Q: The target is the preprotein translocase subunit SecB from Brevibacterium: MTFEGDDPLDEVRALIDQVQLESVEFHEVSARRFDSGSDGEDGEISIEVQIREGSGGFGVRLIATAEVAIGEAVVSVAGEYSMSEGADPSSRTIKQFVNEVAVMTVLPYLREGMTTITAKVFGKALYIPIIPRGDIAVELDDEDAVRGDAQV

The starting design is a 66-residue minibinder: GKEFTVKMSLPYAEITLEQDKDGDIELTIKFKKPIDVTDPEERKEYLRVLMEAGELEPNNAKLRLQ

Predicted starting complex, target first:
Amino acid sequence: MTFEGDDPLDEVRALIDQVQLESVEFHEVSARRFDSGSDGEDGEISIEVQIREGSGGFGVRLIATAEVAIGEAVVSVAGEYSMSEGADPSSRTIKQFVNEVAVMTVLPYLREGMTTITAKVFGKALYIPIIPRGDIAVELDDEDAVRGDAQV
Amino acid sequence: GKEFTVKMSLPYAEITLEQDKDGDIELTIKFKKPIDVTDPEERKEYLRVLMEAGELEPNNAKLRLQ
């Protein structure tokens, strides 16, 4: 059955003990307010996930794009993880860790960035809502993670 | 409204305020190096940059965002 000792959840649990979050980094934050825009709430916020694997670690970038009647905003935040010596997780295990742990760790900072820039530029803060674990995720069967999408 | 671009270079960031011919206003904050907001000292600089960006104005490098 699934008794062979490579239960995917067991691999993720083991990875948790072998990684450290080194930083959560902002590179660019922007917003555009439309002069002709109304103060209506029509629009959406979408979130993209990008993963970068390297020797000794990996990075997770969340990119939120808001497109609403009053304007547009883009916020990009990355969490950078290091791995212990000897750790050699599969790409699938890294993706599972990202989906289960890292997205939820970085998301509050993404929310803070969006709220802050929209408050300053629109005069009206936009909030990324509470998002359940797993709703922002990359596909596990694709070794080249291309995108994860969440609509709010 | 006339087109303009105002740039402010701070130790940790470049801030650009633009207005196009349609009157749309865009504020962009680009950090010169990644800013680690989990480090208390870098978080202070992050927040200071956001405060400075919110005070930009076309004629006097100060903007009132409402």

How does it sit?

A: Every structure and outcome here is a computed estimate, not a measurement. The binder's third strand pairs with a target strand, backbone to backbone, from target His27 to Arg33. The following loop runs past target Val24 and Phe26, and the binder's helix reaches target Glu112, Thr116 and Lys120.

Q: The first trial is p.Lys30Ser+p.Thr38Phe. Binder Lys30 grazes target His27 and Glu28, and Thr38 rests on target Val24. Is the variant predicted to bind more strongly or more weakly than the starting design?

A: More weakly, with no reliable pose. Phenylalanine may crowd the loop, but either swap could be responsible.

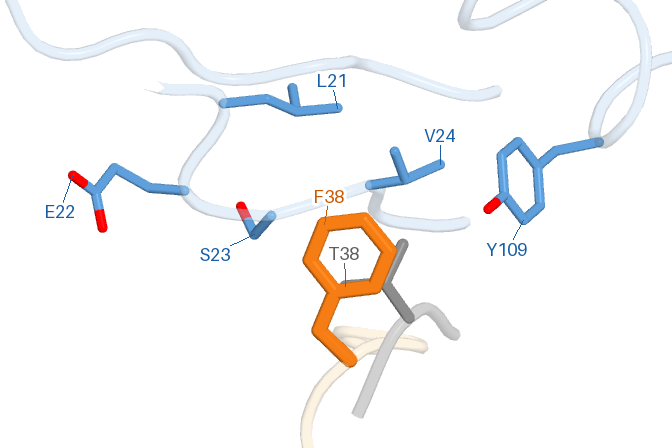
The p.Thr38Phe swap near target Ser23, Val24 and Tyr109, with the old side chain gray, the new one orange and target residues blue. Here and below, any dashes link polar atoms that lie close in one sampled model; only those that persist from model to model count as bonds in the text.

Q: In p.Pro34Ser+p.Gly54Trp, binder Pro34 lies against target Glu25 and His27, while Gly54 just reaches target Lys120. Is predicted binding impaired?

A: Not at all; it's greatly enhanced, making this the current lead. Ser34 hydrogen-bonds to target Glu25, and Trp54 packs against target Lys120. Hydrogen bonds form to target Ser30, while those to target Phe26 and Lys120 go. The added hydroxyl and broad ring could both contribute.

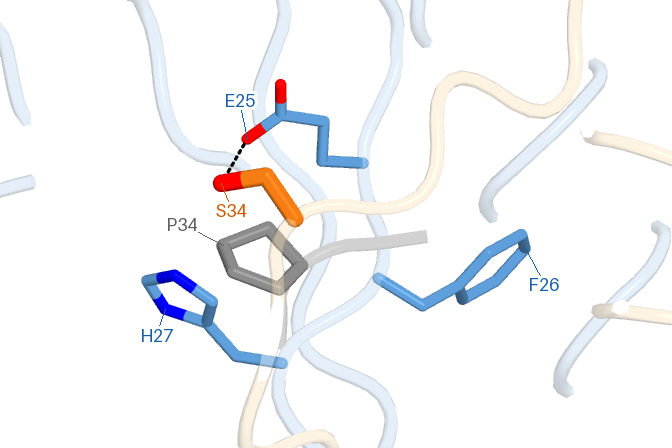
The p.Pro34Ser swap beside target Glu25, Phe26 and His27.

Q: Binder Thr28 packs against and hydrogen-bonds to target Ser30; Glu42 has no lasting contact. What does p.Thr28Ser+p.Glu42Gln do to binding?

A: It strengthens predicted binding and becomes the current lead. Ser28 keeps the hydrogen bond, Gln42 stays out of contact, and binder Leu27 loses its bond to target Ser30. The contacts don't explain the gain, though shedding a negative charge might suit this acidic target.

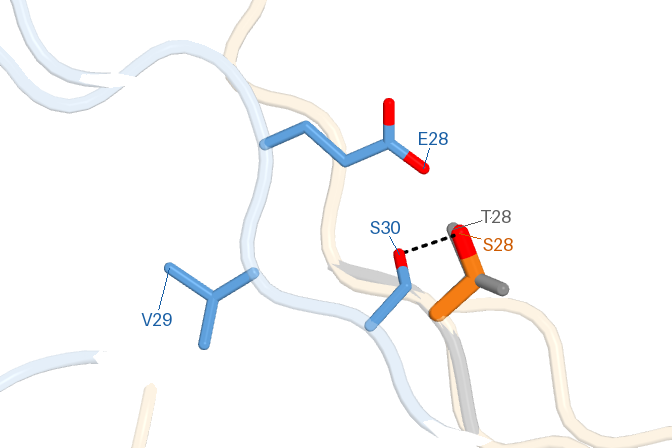
The p.Thr28Ser swap beside target Glu28, Val29 and Ser30.

Q: Binder Ile35 brushes target Val24 and Glu25, and Tyr46 leans on target Phe26. Does the p.Ile35Glu+p.Tyr46His variant hold on more tightly?

A: Seemingly not; its predicted grip loosens sharply. The pose changes, with Glu35 finding no steady partner and His46 meeting target Pro8 and Gln96. Lost aromatic packing, or an acid near target Glu25, may disfavor the original placement.

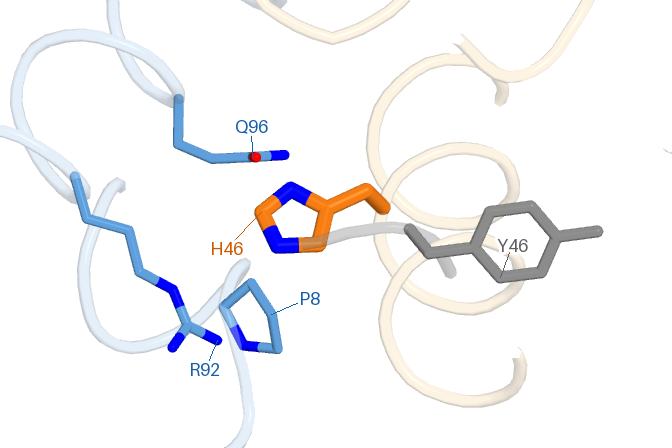
The p.Tyr46His swap near target Pro8, Arg92 and Gln96, with the old binder laid onto the new pose.

Q: Binder Asp24 touches target Arg32 and Phe34 and bonds to the target's Asp35 backbone. Binder Val37 pairs with target Val24 and packs against it, Phe26 and Tyr109. Is p.Asp24Tyr+p.Val37Tyr a stronger or weaker binder than the current lead?

A: Much weaker, by prediction, and no dependable pose emerges. Either ring may be too bulky for its site.

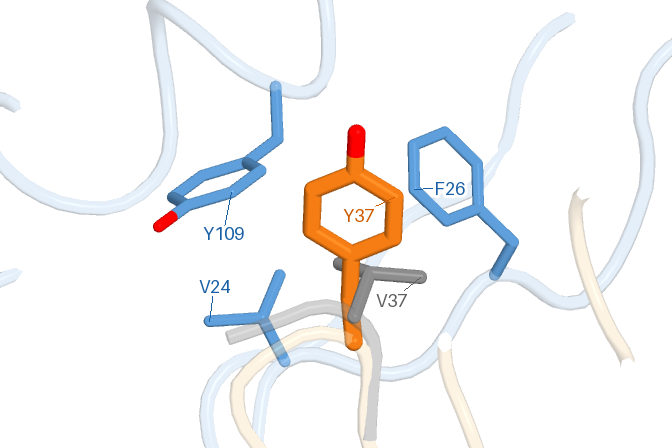
The p.Val37Tyr swap among target Val24, Phe26 and Tyr109.

Q: Binder Phe31 lies on target Phe26 and His27, pairing with the latter's backbone, and Arg43 forms a salt bridge with target Glu112. Is binding impaired by p.Phe31Tyr+p.Arg43Phe?

A: Yes, severely, in the model. Tyr31 keeps the old contacts, but Phe43 has none that last. Although binder Tyr46 now bonds to target Glu112, the missing charge pair is a plausible cause.

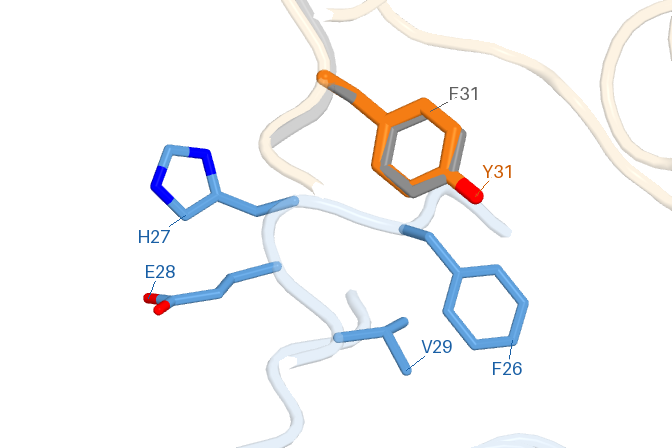
The p.Phe31Tyr swap along target Phe26 to Val29.

Q: Binder Asp24 still meets target Arg32, Phe34 and Asp35, while Asn60 has no steady partner. What does p.Asp24Asn+p.Asn60Leu do to binding?

A: It strengthens computed binding, giving a new current lead. Asn24 keeps those contacts. Leu60 packs against target Lys120 and Val121, and its backbone bonds to target Arg33. Nearby, the backbones of binder Glu57 and Pro58 engage target Lys120, and that of Leu63 engages target Arg33, though binder Glu26 loses its salt bridge to target Arg32. Leucine may anchor this loop, while asparagine removes a like charge near target Asp35.

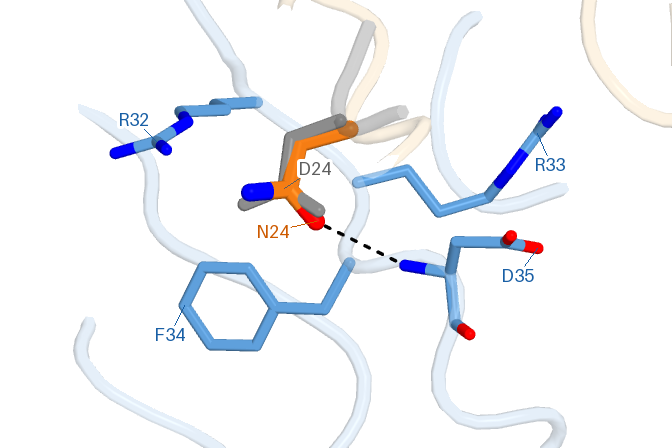
The p.Asp24Asn swap beside target Arg32 to Asp35.

Q: Binder Ser28 bonds to target Ser30, and Phe31 sits on target Phe26 and His27. Does p.Ser28Asn+p.Phe31Trp grip the target more tightly?

A: Seemingly not; the predicted hold is far looser, and the pose is uncertain. Both side chains grow, which may disturb the strand pairing.

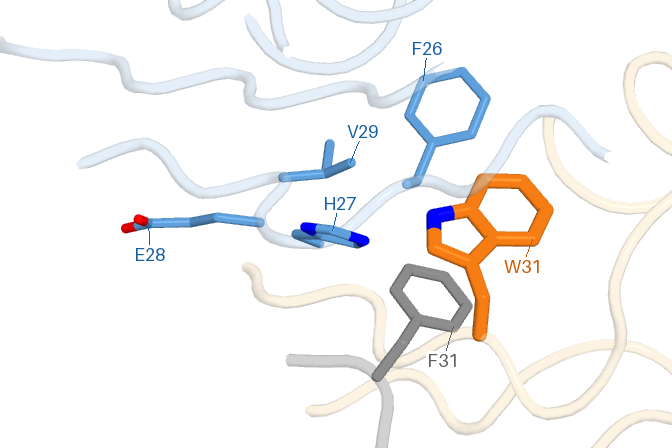
The p.Phe31Trp swap along target Phe26 to Val29.

Q: Binder Ile25 and Leu27 pair with the backbone of target Arg33 and Ala31, respectively, and Leu27 also packs against target Ile117 and Val121. Is p.Ile25Val+p.Leu27Pro stronger or weaker than the current lead?

A: Far weaker in the prediction, with no trustworthy placement. Proline lacks the backbone NH used in strand pairing, so it is the likelier cause.

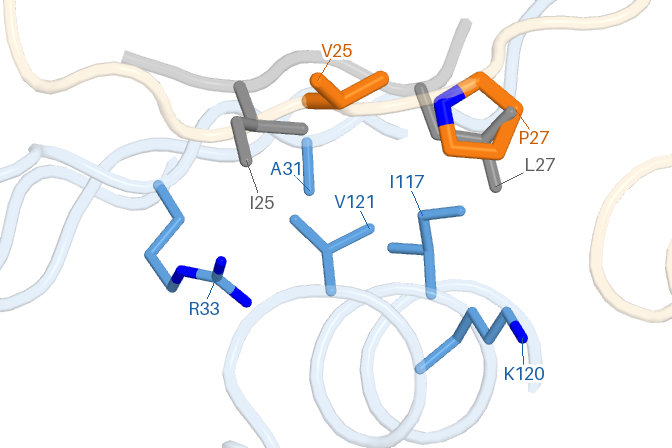
The p.Ile25Val+p.Leu27Pro swaps near target Ala31, Arg33, Ile117 and Val121, with the variant laid onto the earlier pose.

Q: Binder Leu27 meets target Ala31, Ile117 and Val121, and Val37 meets target Val24, Phe26 and Tyr109. Is binding impaired by p.Leu27Pro+p.Val37Leu?

A: Yes, predicted binding falls steeply, again without a credible pose. The shared proline points to a disrupted strand, though Leu37 may add to the damage.

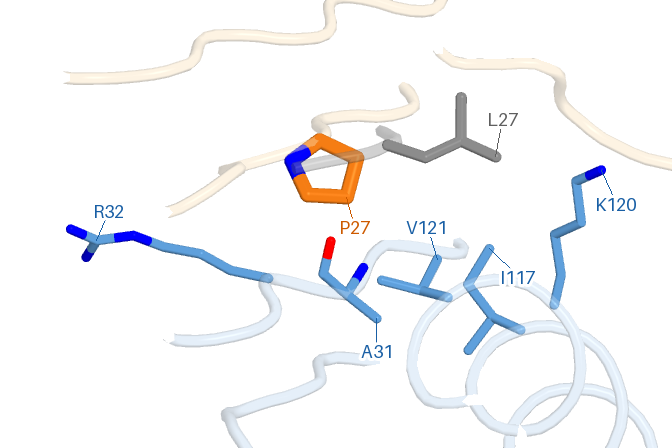
The p.Leu27Pro swap near target Ala31, Ile117 and Val121, with the variant laid onto the earlier pose.

Q: Binder Asp36 touches target Ser23 and bonds to the target's Val24 backbone; Arg43 pairs with target Glu112. What does p.Asp36Glu+p.Arg43Ala do?

A: It greatly weakens modelled binding. Glu36 loses the hydrogen bond and brings its charge close to target Glu25, while Ala43 cannot make the salt bridge. Repulsion and lost attraction probably outweigh the new backbone bonds elsewhere.

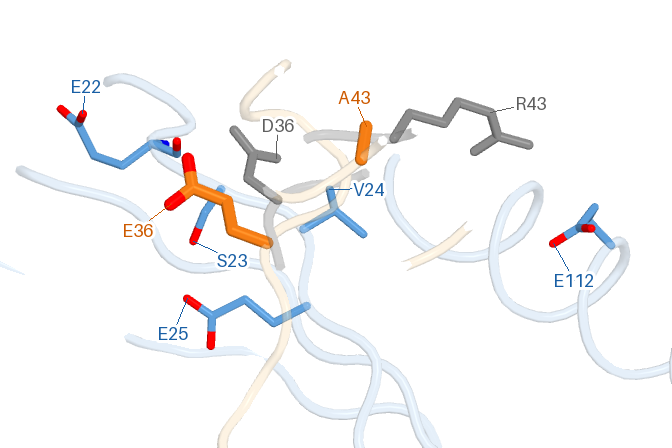
The p.Asp36Glu+p.Arg43Ala swaps near target Ser23, Val24, Glu25 and Glu112.

Q: Binder Glu26 rests on target Arg32, and Val37 on target Val24, Phe26 and Tyr109. Does p.Glu26Phe+p.Val37Thr hold on more tightly?

A: Seemingly not; its computed grip loosens. The new phenylalanine touches target Ala31 and Arg32, and Thr37 keeps valine's contacts, but binder Asp20 loses its salt bridge to target Arg32. That loss, or a hydroxyl in a greasy site, may be the cost.

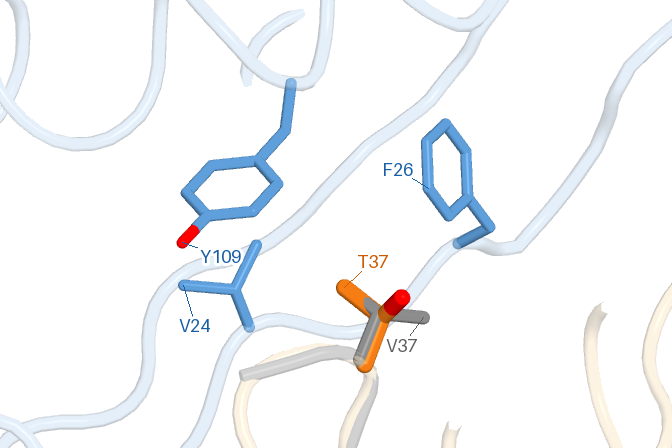
The p.Val37Thr swap among target Val24, Phe26 and Tyr109.

Q: Binder Tyr46 packs against target Phe26, and Asn59 skims target Lys120. Is p.Tyr46Pro+p.Asn59Phe stronger or weaker than the current lead?

A: It is expected to be much weaker, and no pose is convincing. Proline removes the ring and probably distorts the binder's helix; the role of Phe59 is unclear.

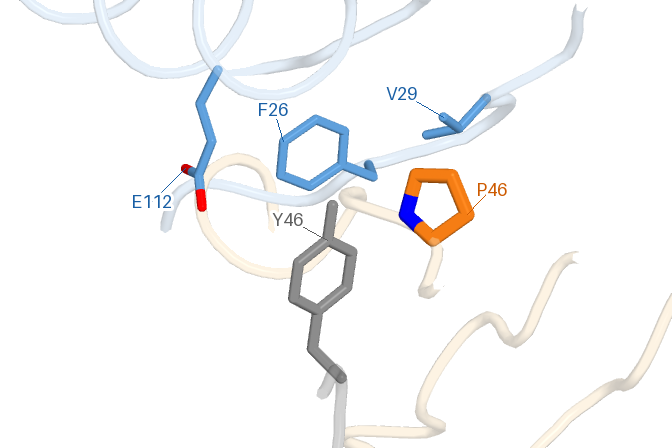
The p.Tyr46Pro swap near target Phe26, Val29 and Glu112, with the variant laid onto the earlier pose.

Q: Binder Val37 nestles against target Val24, Phe26 and Tyr109, and Trp54 now covers target Thr116, Ile117 and Lys120. Is binding impaired by p.Val37Leu+p.Trp54Leu?

A: Yes, heavily, according to the prediction. Leu37 keeps the same partners, but Leu54 reaches only target Lys120, and the backbone bonds from binder Pro58 and Leu63 disappear. Leucine is probably too small to replace tryptophan here, although the other swap may also matter.

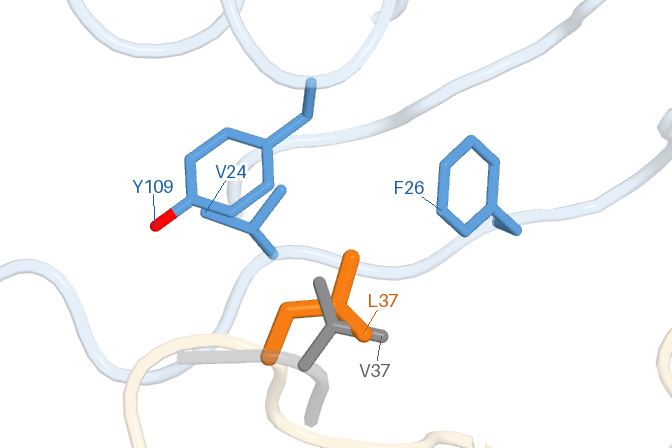
The p.Val37Leu swap among target Val24, Phe26 and Tyr109.

Q: Binder Asn24 touches target Arg32 and Phe34 and bonds to target Asp35, while the backbone of binder Glu57 bonds to target Lys120. What does p.Asn24Gln+p.Glu57Lys do?

A: It weakens predicted binding substantially. Gln24 still packs but loses its hydrogen bond, Lys57 falls out of steady contact, and binder Pro58 and Leu60 let go of target Lys120. Glutamine may be too long, and the new lysine may be repelled by the target's.

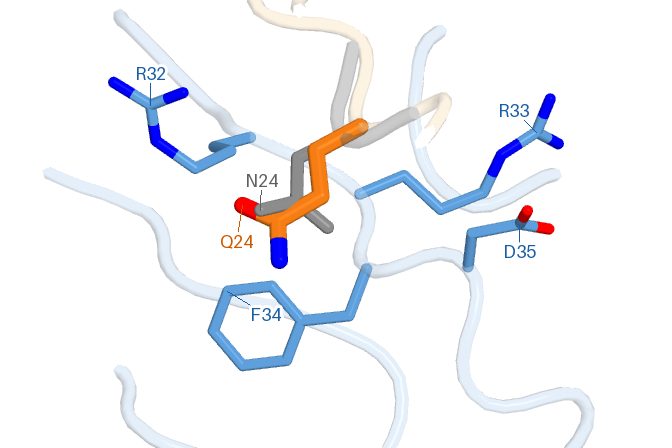
The p.Asn24Gln swap beside target Arg32 to Asp35.

Q: Binder Phe31 lies against target Phe26 and His27, and Glu57 bonds to target Lys120. Does p.Phe31His+p.Glu57Arg hold the target more tightly?

A: Seemingly not; the modelled grip is far looser, with no well-defined pose. Histidine is a more polar partner for target Phe26, and arginine again puts a positive charge near target Lys120. Either could be responsible.

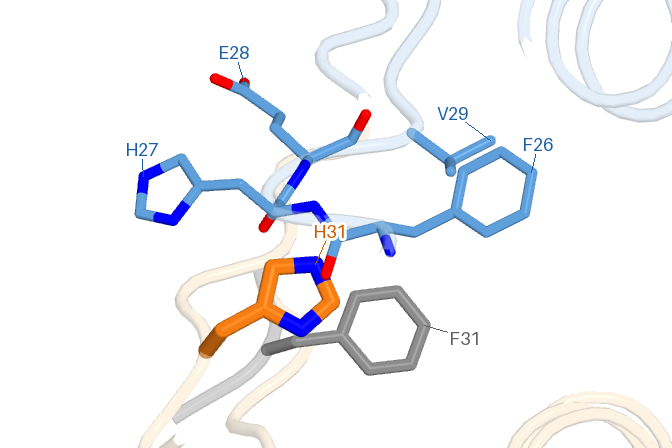
The p.Phe31His swap along target Phe26 to Val29, with the variant laid onto the earlier pose.

Q: Binder Lys30 rests on target Glu28, and the backbone of binder Leu63 bonds to target Arg33. Is p.Lys30Gly+p.Leu63Phe stronger or weaker than the current lead?

A: Weaker, by prediction. Gly30 only grazes target His27, and Phe63 brushes target Arg33 without the hydrogen bond. As with the earlier serine at position 30, losing a positive charge beside target Glu28 may contribute.

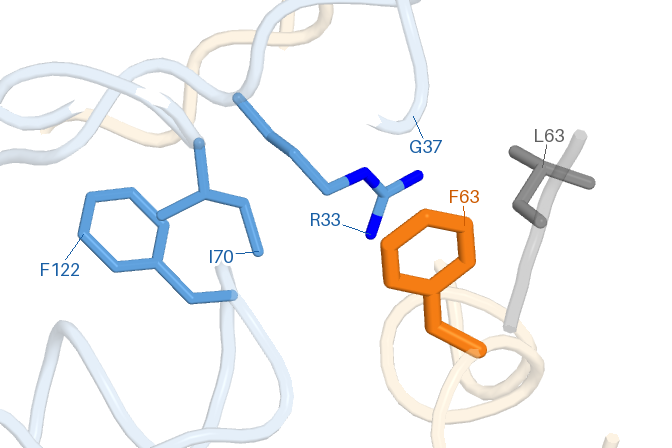
The p.Leu63Phe swap near target Arg33, Ile70 and Phe122, with the old binder laid onto the new pose.

Q: Which design comes out best overall?

A: The lead from trial 7, carrying p.Asp24Asn+p.Thr28Ser+p.Pro34Ser+p.Glu42Gln+p.Gly54Trp+p.Asn60Leu. It is predicted to bind far better than the start, with a confidently modelled interface.

Its sequence is: GKEFTVKMSLPYAEITLEQDKDGNIELSIKFKKSIDVTDPEQRKEYLRVLMEAWELEPNLAKLRLQ

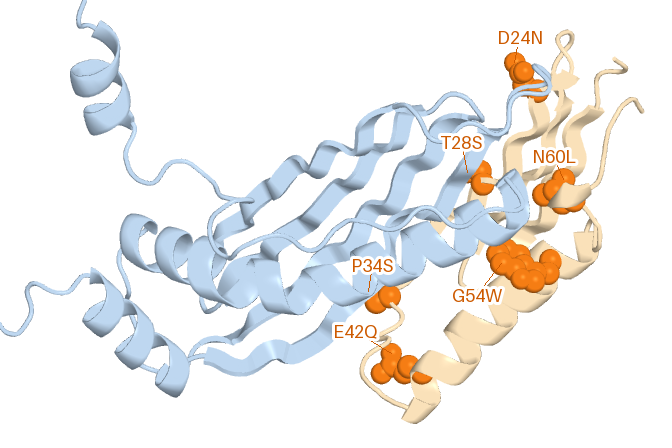
The whole final complex, with the target pale blue, the binder pale orange and side chains that differ from the start as orange spheres.

Q: What does this target want from a binder?

A: Every trial pairs its swaps, so individual preferences are inferred. The predictions favor an unbroken strand through binder Ile25, Leu27, Ile29 and Phe31, paired with target His27 to Arg33. They favor hydrophobic packing alongside it: binder Phe31, Val37 and Tyr46 around target Phe26, and binder Leu27, Trp54 and Leu60 against the target helix from Thr116 to Val121.

Short polar side chains suit the hydrogen bonds, with binder Asn24, Ser28, Ser34 and Asp36 meeting target Asp35, Ser30, Glu25 and Val24, respectively. Opposite charges pair binder Arg43 with target Glu112 and binder Asp20 with target Arg32.

The predictions disfavor proline at binder positions 27 and 46, longer side chains at 24 and 36, a positive charge at 57, and a smaller residue at 54. No variant replacing binder Lys30, Phe31, Val37 or Arg43 matches the lead it comes from.